A site made largely of loops asks a binder to do two things at once: bury nonpolar side chains and accommodate the polar backbone that runs between them. The target here, an intracellular proteinase inhibitor BsuPI domain-containing protein from Tumebacillus, presents such a surface to an antibody Fv. Every structure and outcome described is computed, and none rests on a binding measurement.

Target sequence: MLIVRTDKPVYHRDEIVRIQLSWTNDSEVPQEVTFASAQRFDVAVERVGQVVWQWSAGKFFAQVLSTLVIQPGDSRVFKVEWDQRGFDHQLVPLGSYAIRAWIKGTSDRGGTKIELL

Starting Fv: VH: QVQLVQSGAEVKKPGASVKVSCKASGYTFTDDALNWVRQAPRQGLEWMGMIWPKFGYKRYAQKFKDRVTMTRDTSTSTVYMELSSLRSEDTAVYYCARTDVKLYGFSMKYWGQGTLVTVSS VL: DIVMTQTPLSLSVTPGQPASISCRSSESVLFEDGNTLLYWYLHKPGQPPQLLIYLVSKRASGVPDRFSGSGSGTDFTLKISRVEAEDVGVYYCMQLLDSIATFGGGTKVEIK

Binder residues are marked HC (heavy chain) or LC (light chain) and numbered sequentially along each chain; unmarked residues belong to the target. At the start, target Phe60 is surrounded by HC Met50, HC Trp52, HC Thr99, HC Val101, HC Phe106, LC Phe31 and LC Leu96, while CDR-H2 also reaches Phe87 and His89. Each variant is made from, and compared with, the best design so far, called the baseline.

Under HC Trp52→Phe + LC Asn35→Tyr, interaction with the target is predicted to be strongly favoured. The smaller ring in CDR-H2 still lies against Gly58 and Phe60. In CDR-L1, where the asparagine only grazes Ala62, the tyrosine rests on it and hydrogen-bonds to the Gln63 backbone, and nearby LC Asp33 gains contact with Val64. The added contacts suggest a light-chain contribution, although neither change is tested alone. Both enter the baseline.

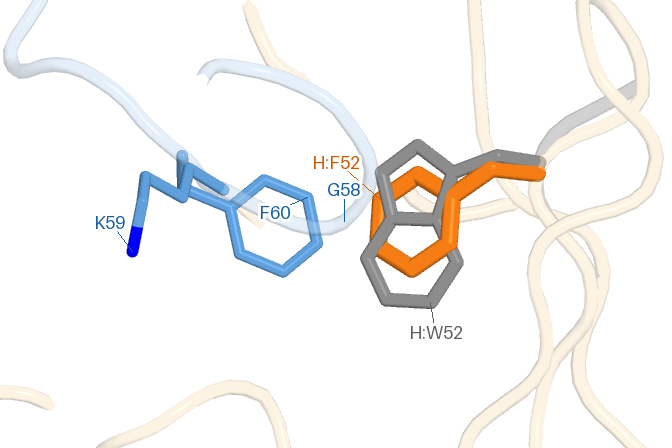
HC Trp52→Phe is shown with the old side chain in gray, the new one in orange, and target Gly58, Lys59 and Phe60 in blue. The close-ups each come from a single predicted structure, whose polar contacts are dashed; the description keeps to bonds found in a majority of the models.

With HC Phe55→Leu + LC Tyr35→Thr, modelled binding is much worse. In the baseline, HC Phe55 of CDR-H2 lies against Val51, Gln54 and Phe87, and LC Tyr35 reaches Ala62 and Gln63. Smaller, nonaromatic side chains may fail to span these distances, but the variant has no reliable placement on the target to confirm this. The baseline stands.

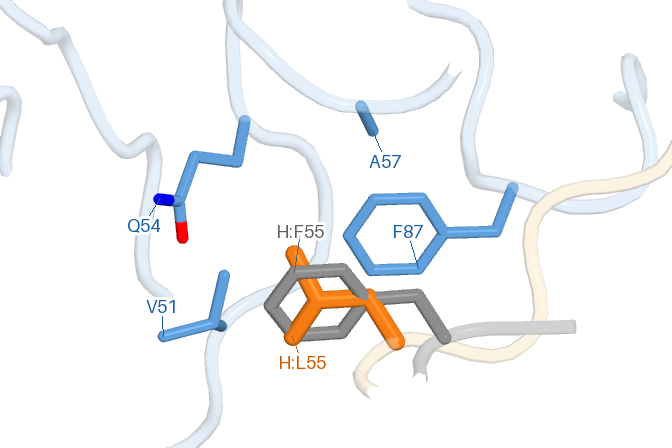
HC Phe55→Leu is shown with target Val51, Gln54, Ala57 and Phe87.

Benchmarked against the baseline, HC Tyr57→Met + LC Asp33→Trp ranks higher for predicted binding. The methionine in CDR-H2 keeps Ala57 and Phe87 but gives up Gly58 and His89, while HC Arg59 gains a hydrogen bond to the Gly58 backbone. The tryptophan in CDR-L1 retains Ala62 and Val64 and extends to Ser66. An indole plausibly suits this mostly nonpolar patch better than a carboxylate, which is costly to remove from water. Both changes are carried forward.

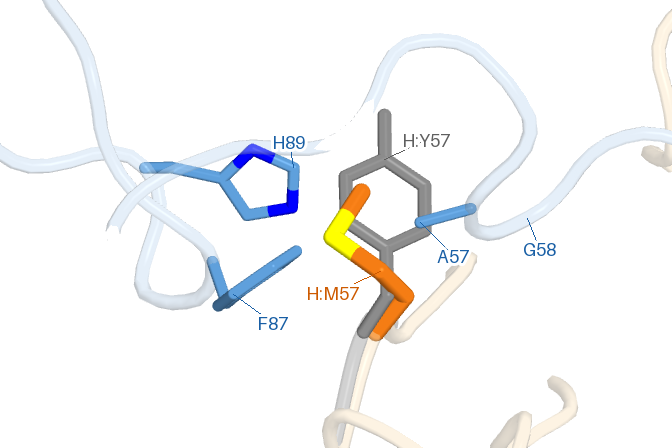
HC Tyr57→Met is shown with target Ala57, Gly58, Phe87 and His89.

For HC Met57→Tyr + HC Phe106→Ile, the predicted outcome is a large loss of affinity. The tyrosine recovers Gly58 and His89, and LC Trp33 picks up Ala38, but the isoleucine in CDR-H3 makes no lasting contact where the phenylalanine meets Phe60 and Phe61. The hydrogen bonds from HC Arg59 and LC Tyr35 also disappear, as does the contact between HC Val101 and Gln63. Removing the ring may loosen the hold on this whole loop, and the pair is discarded.

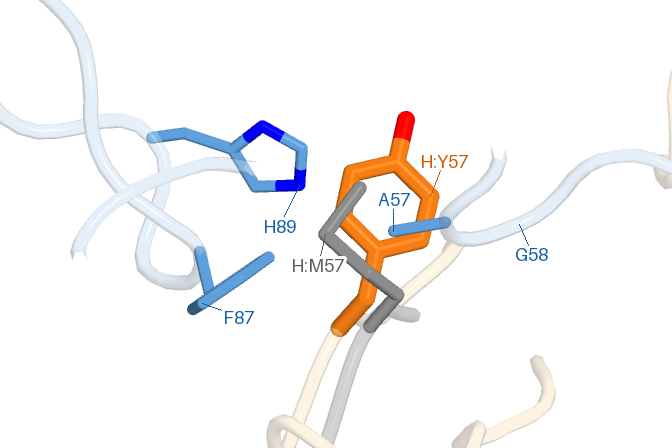
HC Met57→Tyr appears beside target Ala57, Gly58, Phe87 and His89.

After HC Phe106→Met + LC Glu32→Asp, the computed affinity is far lower. The bound arrangement is uncertain, so any explanation must come from the baseline, where LC Glu32 of CDR-L1 touches Ala62 and hydrogen-bonds to its backbone. Aspartate may be too short for that bond, and flexible methionine offers no flat face to Phe60 and Phe61. Neither change is kept.

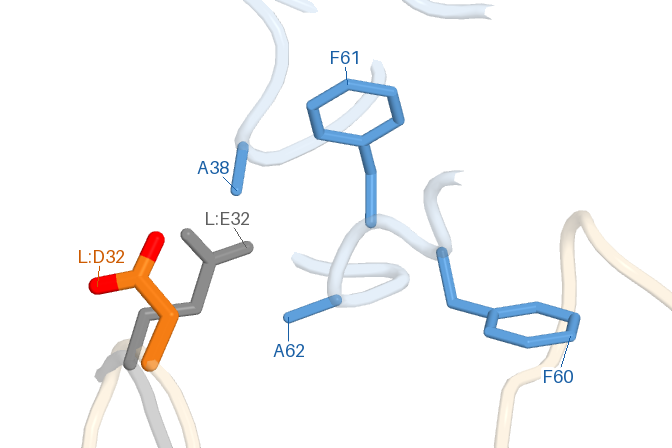
LC Glu32→Asp is shown with target Ala38, Phe60, Phe61 and Ala62.

For HC Phe52→Asn + LC Tyr35→Asn, the predicted verdict on binding is strongly unfavourable. Small amides replace one ring that covers Gly58 and Phe60 and another that covers Ala62 and Val64 while bonding to the Gln63 backbone. No dependable complex emerges, but lost nonpolar burial is a reasonable inference. The baseline is unchanged.

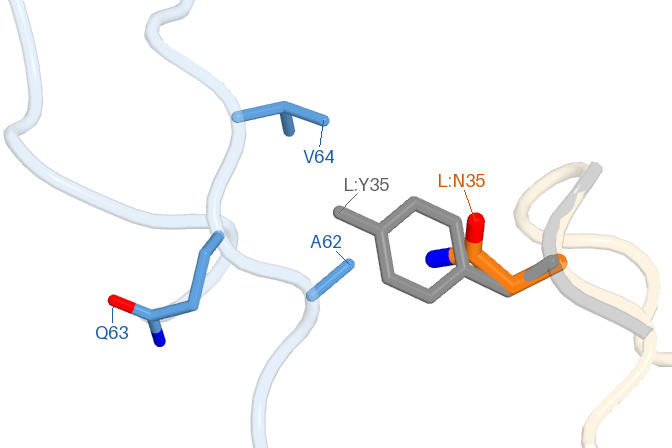
LC Tyr35→Asn is laid onto the baseline pose beside target Ala62, Gln63 and Val64.

Under HC Phe52→Thr + HC Phe106→Tyr, the interaction is expected to be heavily disfavoured. Both baseline rings border Phe60. Threonine removes much of one surface, and tyrosine adds a hydroxyl that may find neither room nor a partner near Phe60 and Phe61. The variant cannot be placed with confidence and either change could be responsible, so both are dropped.

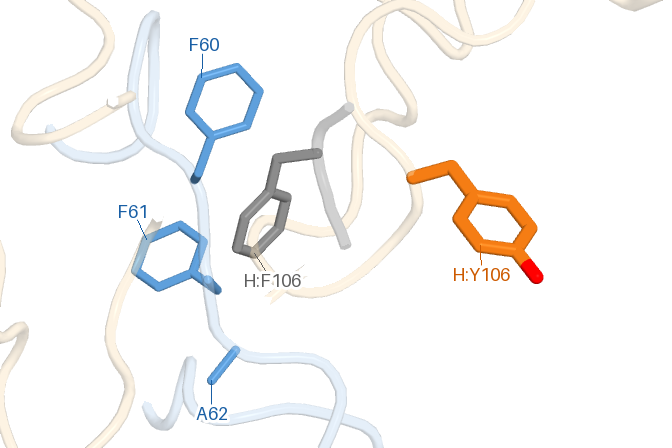
HC Phe106→Tyr is superimposed on the baseline pose with target Phe60, Phe61 and Ala62.

With HC Phe55→Tyr + LC Tyr35→Phe, modelled binding is essentially unaffected. HC Tyr55 keeps Gln54 and Phe87, touches Val51 and adds a hydrogen bond to Gln54. LC Phe35 stays on Ala62 and Val64 but loses the bond to Gln63, while LC Phe31 gains Ala62. Either the exchanged hydrogen bonds offset each other, or the rings matter more than their hydroxyls. The baseline is retained.

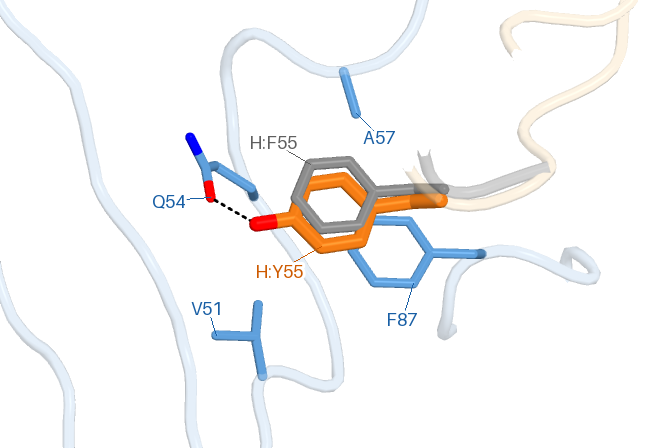
HC Phe55→Tyr is shown with target Val51, Gln54, Ala57 and Phe87.

Set against the baseline, HC Phe55→Tyr + HC Gly56→Pro ranks far lower for predicted binding. The tyrosine now meets Ala57 and Phe87 and leaves Gln54, while the proline, like the glycine, only brushes Phe87. Because the same tyrosine is tolerated in the preceding variant, the likelier cause is proline restricting the CDR-H2 backbone and redirecting the neighbouring ring. The pair is not adopted.

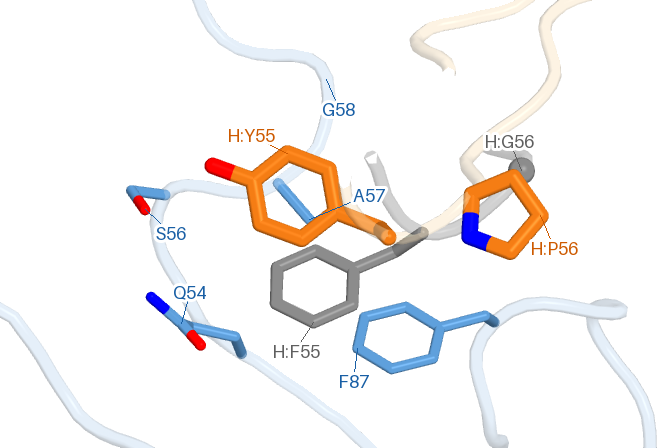
HC Phe55→Tyr + HC Gly56→Pro is shown with target Gln54, Ser56, Ala57, Gly58 and Phe87.

The prediction for HC Thr99→Ile + LC Glu32→Leu is a large loss of affinity. Isoleucine may crowd Phe60, which the CDR-H3 threonine already touches, and a leucine side chain cannot reproduce the glutamate's hydrogen bond to the Ala62 backbone. Without a trustworthy structure for the variant, both explanations remain tentative. The baseline holds.

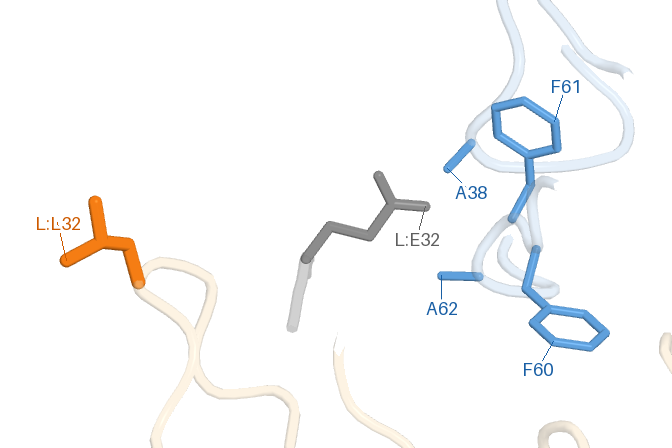
LC Glu32→Leu is laid onto the baseline pose near target Ala38, Phe60, Phe61 and Ala62.

After HC Val101→Leu + LC Phe31→Arg, affinity is expected to be much lower. In the baseline, the CDR-H3 valine contacts Phe60 and Gln63, and the CDR-L1 phenylalanine also lies against Phe60. Arginine would bring a charge into this nonpolar enclosure and leucine would add bulk, though the variant's position on the target is unresolved. Both changes are set aside.

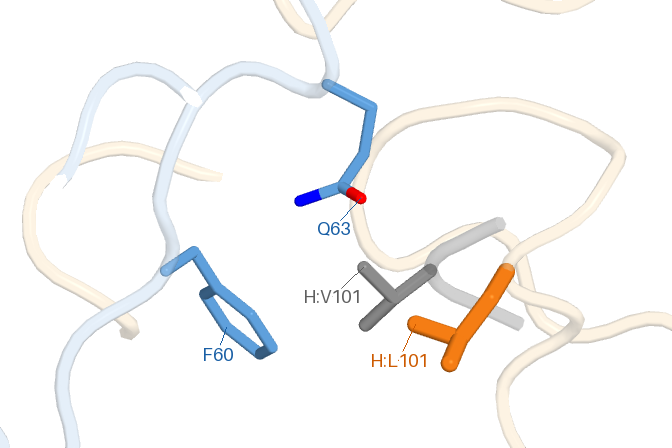
HC Val101→Leu is overlaid on the baseline pose with target Phe60 and Gln63.

For HC Ser107→Leu + LC Tyr35→Phe, the computed verdict on binding is strongly unfavourable. Neither serine nor leucine at HC 107 holds a steady contact with the target, and LC Phe35 again loses the Gln63 hydrogen bond. Elsewhere, HC Val101 releases Gln63, HC Phe106 releases Phe61 and LC Leu96 releases Phe60, although LC Phe31 gains Phe61 and Ala62. Since LC Phe35 appears earlier in a neutral variant, the leucine may be acting indirectly by displacing CDR-H3. Neither change is retained.

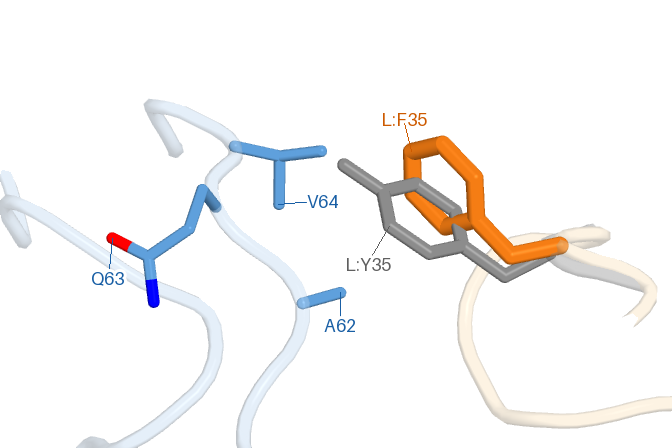
LC Tyr35→Phe is shown with target Ala62, Gln63 and Val64.

Under HC Phe52→Val + HC Arg59→Ala, interaction with the target is predicted to be strongly disfavoured. Valine offers less surface than the ring to Gly58 and Phe60, and alanine cannot supply the arginine's hydrogen bond to the Gly58 backbone. The changes may therefore weaken the same stretch of interface, although no well-defined complex is available to show it. The baseline remains.

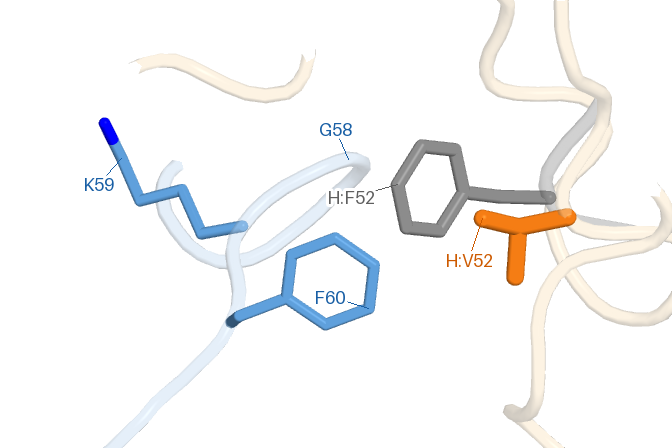
HC Phe52→Val is laid onto the baseline pose beside target Gly58, Lys59 and Phe60.

With HC Met57→Tyr + LC Phe31→Asn, computed binding is far worse. The variant has no convincing bound geometry, but tyrosine at HC 57 fits against Ala57 and Phe87 in earlier designs. Suspicion thus falls on the asparagine, which replaces an aromatic neighbour of Phe60 with a small polar group. The pair is rejected.

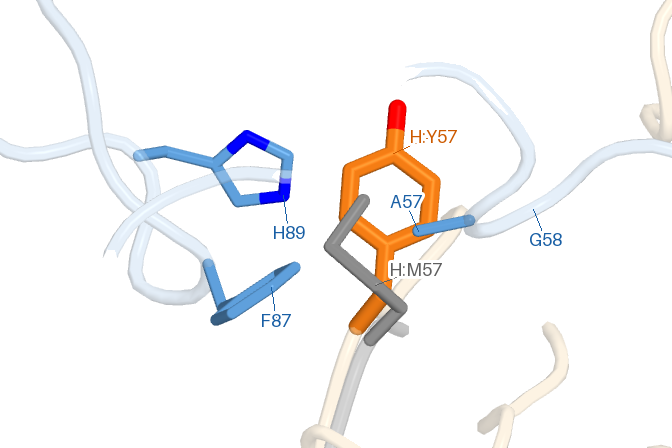
HC Met57→Tyr is drawn with target Ala57, Gly58, Phe87 and His89.

Compared with the baseline, HC Met57→Tyr + HC Lys58→Ala ranks higher for predicted binding. The tyrosine adds Gly58 and His89 to the methionine's contacts with Ala57 and Phe87, while HC Arg59 loses its bond to Gly58. HC 58 hydrogen-bonds to His89 through its own backbone, so alanine preserves that link. The broader ring may help, but the contacts do not reveal what removing the lysine contributes. Both changes are kept.

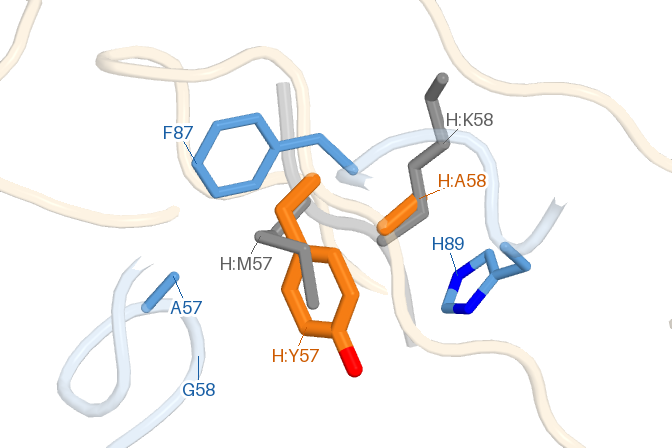
HC Met57→Tyr + HC Lys58→Ala is shown with target Ala57, Gly58, Phe87 and His89.

This variant is the best of the series, with a confidently modelled interface and predicted binding far better than that of the start. Its net changes are HC Trp52→Phe + HC Lys58→Ala + LC Asp33→Trp + LC Asn35→Tyr.

Final Fv: VH: QVQLVQSGAEVKKPGASVKVSCKASGYTFTDDALNWVRQAPRQGLEWMGMIFPKFGYARYAQKFKDRVTMTRDTSTSTVYMELSSLRSEDTAVYYCARTDVKLYGFSMKYWGQGTLVTVSS VL: DIVMTQTPLSLSVTPGQPASISCRSSESVLFEWGYTLLYWYLHKPGQPPQLLIYLVSKRASGVPDRFSGSGSGTDFTLKISRVEAEDVGVYYCMQLLDSIATFGGGTKVEIK

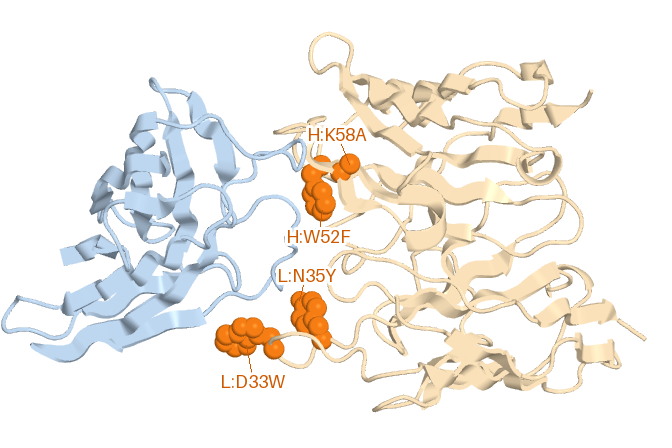
The final complex is shown with the target in pale blue, the binder in pale orange, and side chains that differ from the start as orange spheres.

Because the changes come in pairs, preferences at single positions are inferences. The predictions chiefly favour a close, largely nonpolar enclosure for target Phe60, with phenylalanines at HC 52, HC 106 and LC 31, supported by HC Met50, LC Leu96 and the compact HC Thr99 and HC Val101. Around it, they favour aromatic rings at LC 33 and LC 35 over Ala62 and Val64, and a ring at HC 55 with tyrosine or methionine at HC 57 against Phe87. The preferred design also bonds to the target backbone through LC Glu32, LC Tyr35 and LC Ser99, and to His89 through the main chain of HC 58, where alanine suffices. The predictions argue against replacing the rings around Phe60 with small, aliphatic or charged side chains, against extra bulk at HC 99, HC 101 or HC 107, and against proline at HC 56.